The target is CcmA, an integral membrane protein from Polynucleobacter.

Target sequence: MFFKKEIETTSNTSSEMIPANDLLQNEEISEIIQSAPTLPEGQNVRQAGNLVVGEGVCLMGSFNVPNKTIITGLIEGSLATKELLVGKEGRVQGEVNCQLADIAGHVENDLQVHITLTIRASAVITGNIFYHEITIEKGAKISGQLARL

Starting antibody Fv (each chain numbered sequentially; HC and LC mark heavy- and light-chain residues, and target residues are unmarked): VH: DVQLQESGPSLVKPSQTLSLTCSVTGDSITKGAWSWIRKFPGNRLEYMGYVFRRGFTKYNPSLKSRISITRDTSKNQYYLDLNSVTTEDTATYYCANGSLSYWGQGTLVTVSA VL: DIVLTQSPATLSVTPGNSVSLSCRASQSVEIFVHWYQQKSHESPRLLIKYSSELQSGIPSRFRGRGRGTRFRLSINSVETEDFGMYFCQQNYLGRRTFGGGTKLEIK

Predicted structure:
């Protein structure tokens, strides 16, 4: 069942353009991932790939991140990941597919969350949003479509 | 509101590059995604790819070695280049927005010796 | 790749009768199927998004349903303006493919 909800929002359309020369290439992601912390000794830990996009980092590309993606910078493109965390300053623009998402920042275009979506009070989301379970904190700004999978 | 119009040659020789232009009015091509689709004889549609906001592109894997989608934001136009064409690339080519809710008229391109 | 199979290839119908067009996906695409109409010498026109969401300006005689691998487009009381090609399209997980189409023609 679709809810078509016209949420009263300020028009925060696509106002912040990042020049193309500020975007990092796909190949630099591997260096960032290698800095992820390791789990304690003695556990049978799966070495699944993580991605951390720090504040001020701008990436463009198609990203397949098997485990966690944490964003306080900018990604433009296509992202597939198990768990997505978009920090308050984080921005994701493009197609996102994940199982778990926690959004405090900006997401634009398509967001498909196949298990649980949490939208924090500071979040600004524009586009098509799909989920199985959703929690929306008071204050979040959503412009577009919400639909349960 | 949004209008798209394809332009380019109607005849291309085998092994050459098929090059098309989509002119967009009523919206900026720097917002959202902008697509190319083609329709073969026999009514089969194929999604070819798109360009997004800051120049990110995503292509149909079957075309990835041959396709390029580029743009000129000052002209509000985006382009299709398809390299090394064969007679099997004969189709009507459409440009469209990302949600595929606005389409151009389509332009027939024939690949023939 | 996800293959969409539309059936029948051609449907002949007398105006006033109702029809149902089938679209089957080779794997689950959840609700991510969309329906387009294309009349002769026209561009495709979006009718229905996400299996069942009727688009603005589309007559209410059009209805979509389905989830997973089986989808249908129904047209109640077909009108002469409804004849043409009908395509389903999916975009599950960012891959976009079209069905082969169903031609709706006057009987």
């Amino acid at each position: 069942m679709f809810f078509k909800k016209e949420i009263e929002t300020t028009s925060n359309t696509s106002s912040e353009m990042i020049p193309a020369n500020d975007l990092l290439q796909n190949e630099e992601i591997s260096e960032i991932i290698q800095s992820a912390p390791t789990l304690p000794e003695g556990q049978n830990v799966r070495q699944a790939g993580n991605l951390v996009v720090g504040e001020g980092v701008c990436l463009m590309g198609s990203f397949n991140v098997p485990n966690k993606t944490i964003i306080t910078g900018l990604i433009e493109g296509s992202l597939a990941t198990k768990e997505l965390l978009v920090g308050k300053e984080g921005r994701v623009q493009g197609e996102v597919n994940c199982q778990l998402a926690d959004i405090a920042g900006h997401v634009e275009n398509d967001l498909q969350v196949h298990i649980t979506l949490t939208i924090r009070a500071s979040a600004v989301i524009t586009g098509n949003i799909f989920y199985h379970e959703i929690t929306i904190e008071k204050g979040a700004k959503i412009s577009g479509q919400l639909a349960r999978l | 509101d949004v209008q798209l119009q394809e332009s380019g040659p109607s005849l291309v020789k085998p092994s050459q590059t098929l090059s098309l232009t989509c002119s967009v009015t009523g919206d900026s091509i720097t917002k959202g995604a902008w697509s190319w689709i083609r329709k073969f004889p026999g009514n089969r549609l194929e999604y070819m790819g798109y360009v997004f906001r800051r120049g990110f592109t995503k292509y149909n894997p079957s075309l990835k070695s041959r396709i390029s989608i580029t743009r000129d934001t000052s002209k509000n136009q985006y382009y299709l280049d398809l390299n090394s064409v064969t007679t099997e690339d004969t189709a009507t080519y459409y440009c469209a927005n990302g949600s595929l809710s606005y389409w151009g008229q389509g332009t027939l391109v024939t690949v023939s010796a | 790749d996800i293959v969409l199979t539309q059936s029948p290839a051609t449907l002949s119908v007398t105006p006033g009768n109702s029809v149902s067009l089938s679209c089957r996906a080779s794997q689950s695409v959840e609700i991510f199927v969309h329906w387009y109409q294309q009349k002769s010498h026209e561009s495709p026109r979006l009718l229905i998004k996400y299996s069942s969401e009727l688009q603005s300006g589309i007559p209410s005689r059009f209805r979509g349903r389905g989830r997973g691998t089986r989808f249908r487009l129904s047209i109640n009381s077909v009108e002469t303006e409804d004849f043409g090609m009908y395509f389903c399209q999916q975009n599950y997980l960012g891959r976009r493919t079209f069905g082969g189409g169903t031609k709706l023609e006057i009987k």

All structures and effects here come from computation, not from experiment.

Q: What does HC F52L with LC F32W/E53W/N91S do to the starting design?

A: Predicted affinity falls sharply, and no reliable pose emerges. HC F52 in CDR-H2 lies against E76, Q93, G94 and N109, a surface leucine may cover poorly. Tryptophan may crowd LC F32's neighbours Q112, F130 and L149. LC E53 hydrogen-bonds to Q145, while LC N91 only grazes Q112. No single substitution can be blamed.

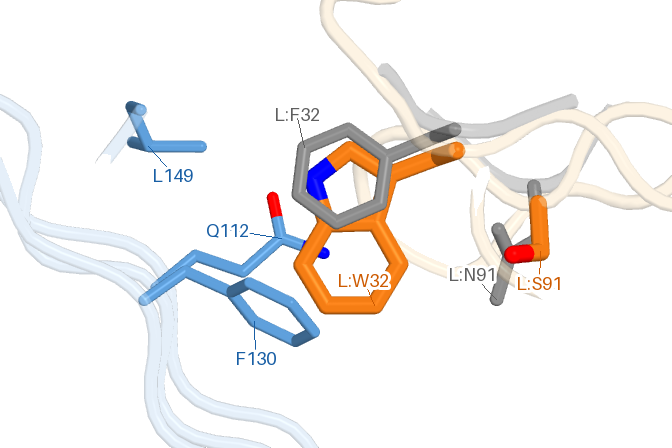
LC F32W/N91S overlaid on the earlier pose near Q112, F130 and L149, with old side chains gray, new ones orange and target residues blue. These views use one predicted model apiece and draw its polar contacts as dashes; a bond that most other predictions lack is treated as absent in the text.

Q: How does LC Y50F, in CDR-L2, fare?

A: This mutant is expected to be a much weaker binder. The tyrosine rests on F130, and phenylalanine keeps the ring, losing only the hydroxyl. That contact does not explain the loss.

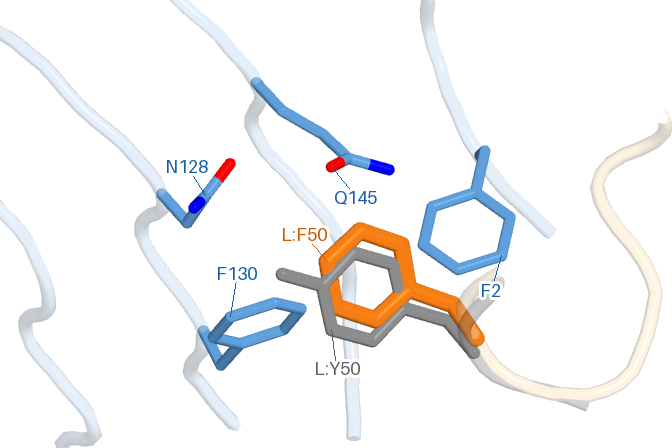
LC Y50F on the earlier pose, near N128, F130 and Q145.

Q: What about HC Y50W, in CDR-H2?

A: It is predicted to weaken binding greatly. The tyrosine sits against E95, where the larger indole may not fit, though the mutant's placement is too uncertain to tell.

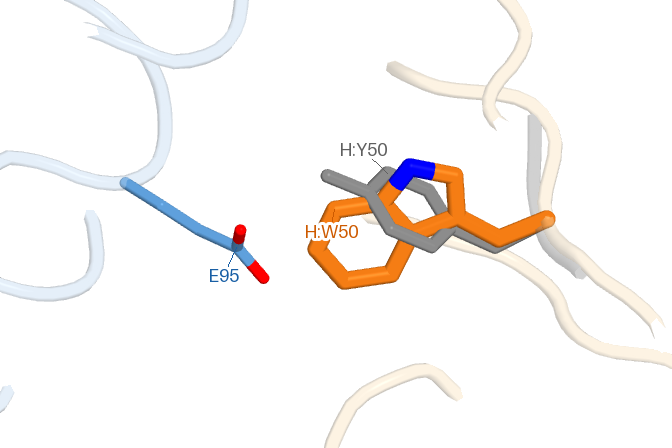
HC Y50W on the earlier pose, beside E95.

Q: What follows from HC G32N/R54G with LC E53I/R96T?

A: Predicted affinity is far lower. HC R54 forms a salt bridge with E76 and a hydrogen bond to Q93, LC R96 pairs with E95, and LC E53 bonds to Q145. Their replacements cannot supply these side-chain interactions, which plausibly leaves the acidic target surface short of partners. HC G32 has no lasting contact to lose.

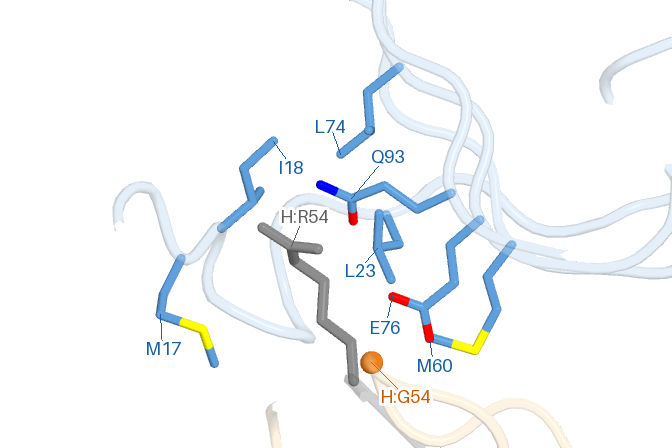
HC R54G on the earlier pose, near I18, M60, E76 and Q93.

Q: How does HC F52K with LC F32Q/Y50M/Y92Q compare?

A: The combination is expected to reduce affinity severely. Flexible side chains replace four aromatics: HC F52 over Q93 and G94, LC F32 and LC Y50 against F130, and LC Y92 at the edge of H114. Lost packing is a likely cause.

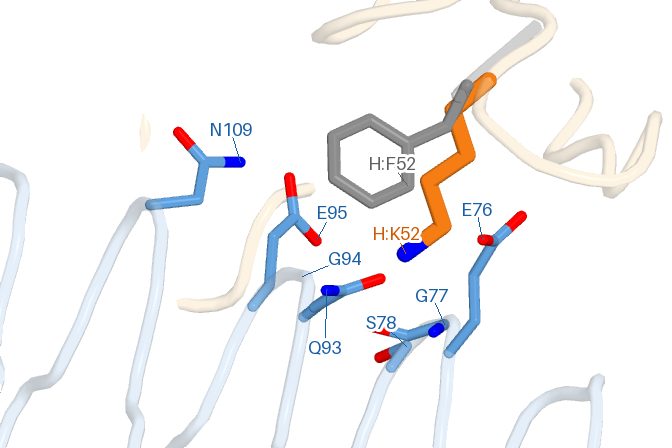
HC F52K on the earlier pose, among E76, Q93, G94 and N109.

Q: What is the effect of HC F56A, in CDR-H2?

A: Predicted affinity rises, and this mutant replaces the start as the running best. Alanine gives up the ring's contacts with G61 and G77 but keeps M60 and E76, including the backbone hydrogen bond to E76. The pose shifts, bringing HC K58 against S62 and S78 and letting LC E30 hydrogen-bond to H132. The gain may come from this resettling.

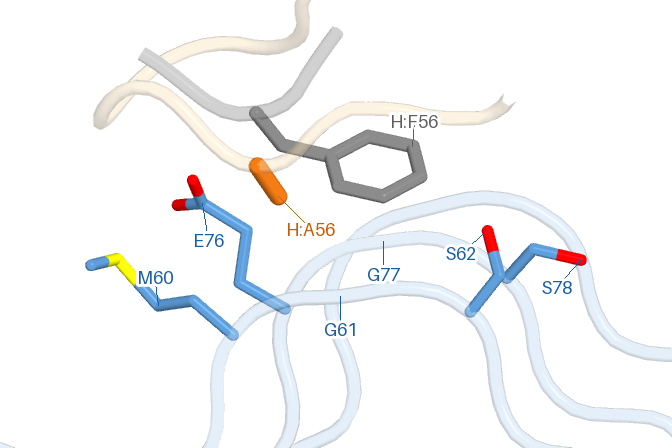
HC F56A beside M60, G61, E76 and G77.

Q: On that background, what does HC R54H with LC L93F do?

A: A far weaker binder is expected, with no dependable pose. Histidine is shorter than arginine and mostly neutral, so it probably forfeits the E76 salt bridge. LC L93, which touches N97 and H114, grows at the same time, and the two effects cannot be separated.

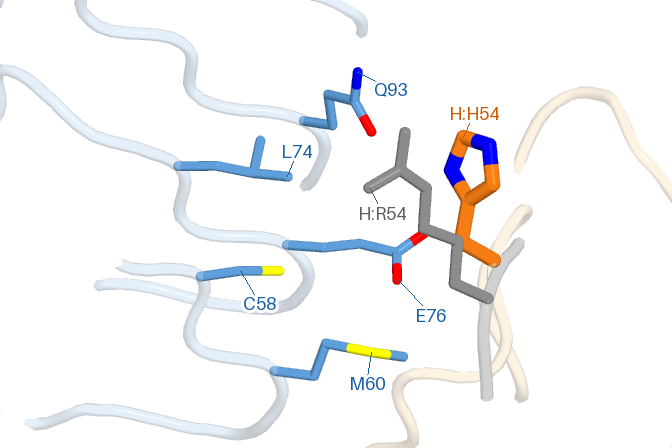
HC R54H near M60, L74, E76 and Q93.

Q: How does LC G94H, in CDR-L3, fare?

A: Predicted affinity falls steeply. Glycine just brushes E95 and N97. In this design, the loop may lack room for a ring or rely on glycine's flexibility.

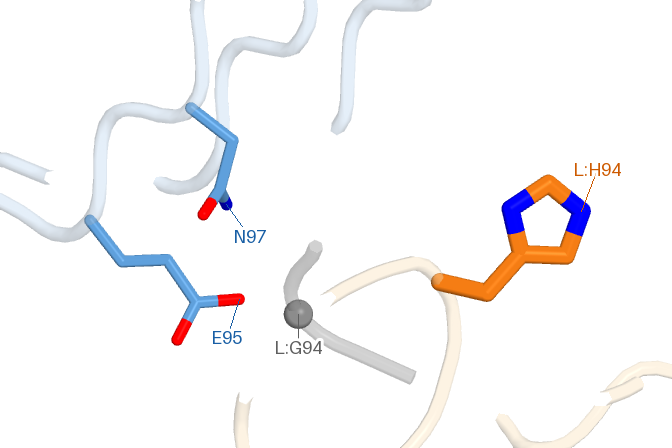
LC G94H on the earlier pose, beside E95 and N97.

Q: What about LC E30T, in CDR-L1?

A: Predicted affinity is essentially unchanged, and the running best stays. The H132 hydrogen bond disappears and threonine only skims L149, but framework residue LC R67 gains a hydrogen bond to the L149 backbone. These changes may cancel.

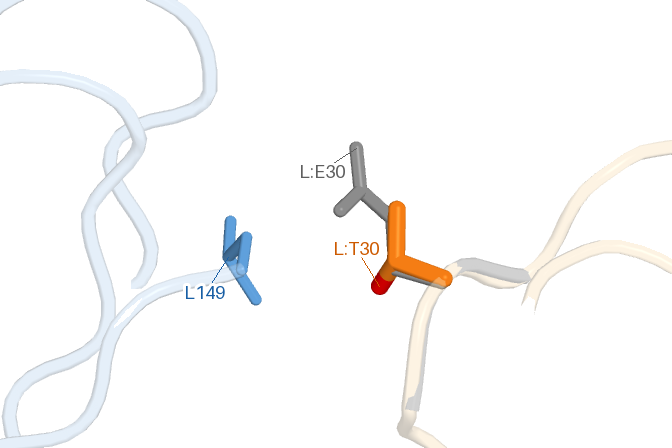
LC E30T beside L149, with the old binder overlaid on the new pose.

Q: What happens with HC R53K and LC I31P/Y50L/G94N?

A: Together they are predicted to weaken binding drastically. Lysine could preserve HC R53's salt bridge to E108. However, proline may distort CDR-L1 where LC I31 meets F130 and L149, LC Y50L removes a ring from F130, and LC G94N adds bulk near E95 and N97. Any of these could contribute.

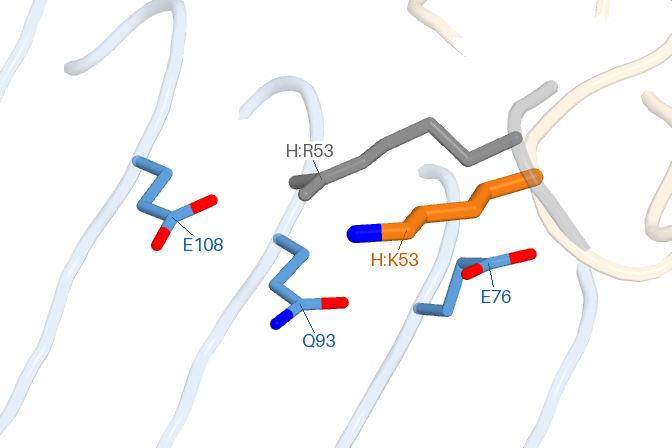
HC R53K on the earlier pose, near E76, Q93 and E108.

Q: How does HC K58H with LC E30N/F32Q/Y92F compare?

A: Its predicted affinity is much lower. HC K58 hydrogen-bonds to S78 and pairs with E95, and histidine probably lacks the reach and charge to do both. LC F32Q puts a polar group against the hydrophobic F130 and L149. The contacts of LC E30 with H132 and LC Y92 with H114 may also suffer.

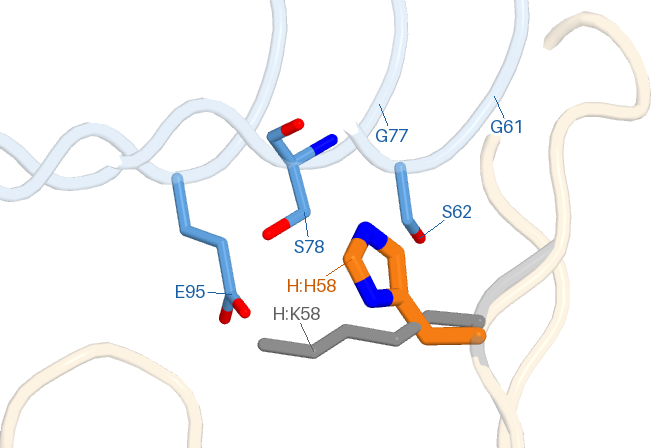
HC K58H on the earlier pose, near S62, S78 and E95.

Q: What is the effect of LC I31V/L93T?

A: The pair is expected to reduce affinity greatly. Both side chains shrink, LC I31 against F130 and L149, and LC L93 against N97 and H114. They may leave gaps, but there is no trustworthy pose to confirm it.

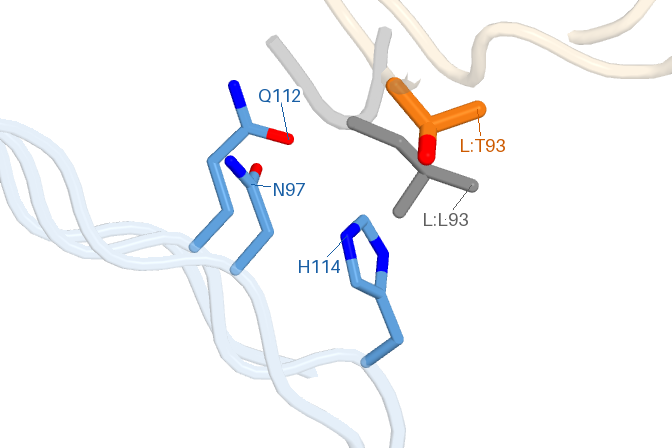
LC L93T on the earlier pose, near N97, Q112 and H114.

Q: What does HC R53K with LC L93F do?

A: It is predicted to strengthen binding and becomes the running best. Lysine keeps the E108 salt bridge. Phenylalanine retains N97 and H114, reaches A80 and C98, and adds a backbone hydrogen bond to Q112. The new contacts suggest that the ring helps, although it is not tested alone. They also cast suspicion on HC R54H in the earlier pairing.

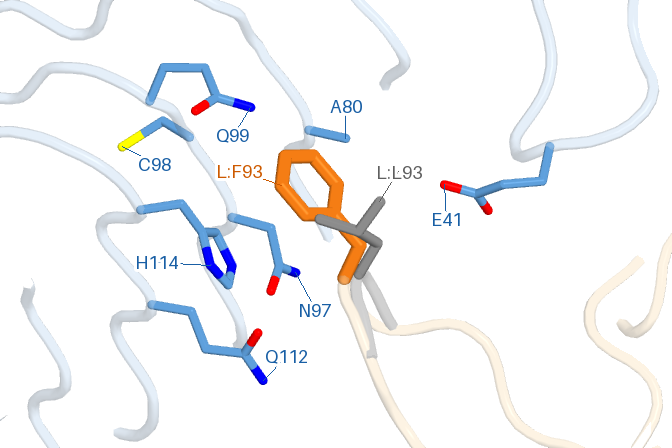
LC L93F among A80, N97, C98, Q112 and H114.

Q: From there, how does HC F52L with LC E30F/Y50R/Y92Q fare?

A: This is expected to be a far weaker binder. Rings are removed from HC F52 by Q93 and G94, LC Y50 by F130, and LC Y92 by H114. A new ring at LC position 30, which only grazes H132 and L149, apparently cannot compensate.

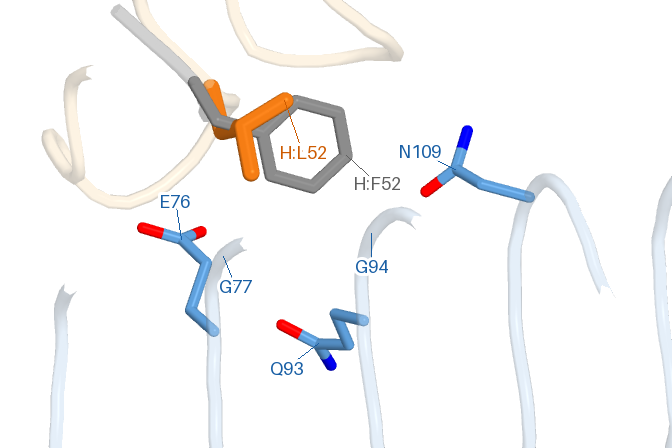
HC F52L near E76, Q93, G94 and N109.

Q: What happens with HC A56F and LC E30T/F32L/G94H?

A: Predicted affinity rises sharply, giving a new running best in a shifted pose. LC H94 lies against E95, N97, D110 and Q112, hydrogen-bonding to N97 and D110. The restored HC F56 covers M60, G61, S62, G77 and S78, without the backbone bond to E76. LC T30 settles on L149, while LC L32 keeps Q112, F130 and L149 but leaves H114.

Elsewhere, HC R54 gains a salt bridge to E76, HC K53 meets Q93 and LC Y50 meets Q145, while HC K58 loses S62, LC I31 loses F130 and LC F93 loses A80. Earlier, LC G94H alone greatly lowers predicted affinity, LC E30T is neutral, and alanine is preferred at HC position 56. The benefit therefore seems to depend on context, perhaps because the smaller LC L32 or the shift accommodates histidine.

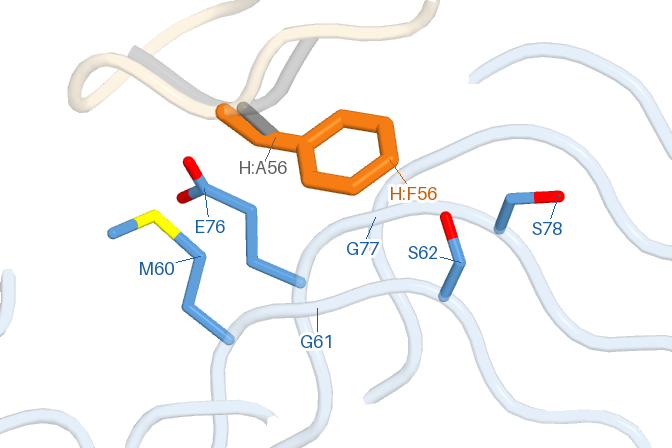
HC A56F near M60, G61, S62, G77 and S78, with the old binder overlaid on the new pose.

This last mutant is the best overall. It differs from the start by HC R53K and LC E30T/F32L/L93F/G94H, and its predicted affinity is far higher.

Final sequence: VH: DVQLQESGPSLVKPSQTLSLTCSVTGDSITKGAWSWIRKFPGNRLEYMGYVFKRGFTKYNPSLKSRISITRDTSKNQYYLDLNSVTTEDTATYYCANGSLSYWGQGTLVTVSA VL: DIVLTQSPATLSVTPGNSVSLSCRASQSVTILVHWYQQKSHESPRLLIKYSSELQSGIPSRFRGRGRGTRFRLSINSVETEDFGMYFCQQNYFHRRTFGGGTKLEIK

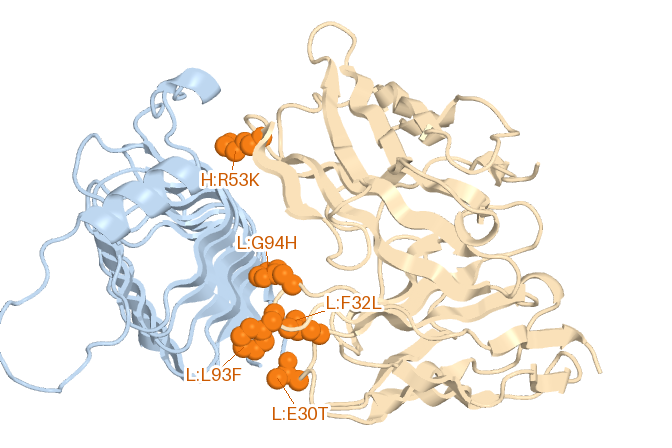
The final complex, with the target pale blue, the binder pale orange and side chains that differ from the start as orange spheres.

The predictions favor positive charges facing the target's acidic strands: lysine or arginine at HC position 53 for E108, HC R54 for E76, and HC K58 and LC R96 for E95. They favor keeping HC F52 over Q93 and G94, and tyrosine at position 50 of both chains, where even conservative swaps are costly. Around F130 and L149, hydrophobic LC I31 and LC L32 fit, with LC F93 against N97 and H114. Histidine at LC position 94 supplies hydrogen bonds to N97 and D110 but is favored only in combination, and the preferred size at HC position 56 may likewise depend on the pose. The predictions argue against removing the salt-bridging charges, stripping several aromatics at once, or shrinking LC positions 31 and 93 together.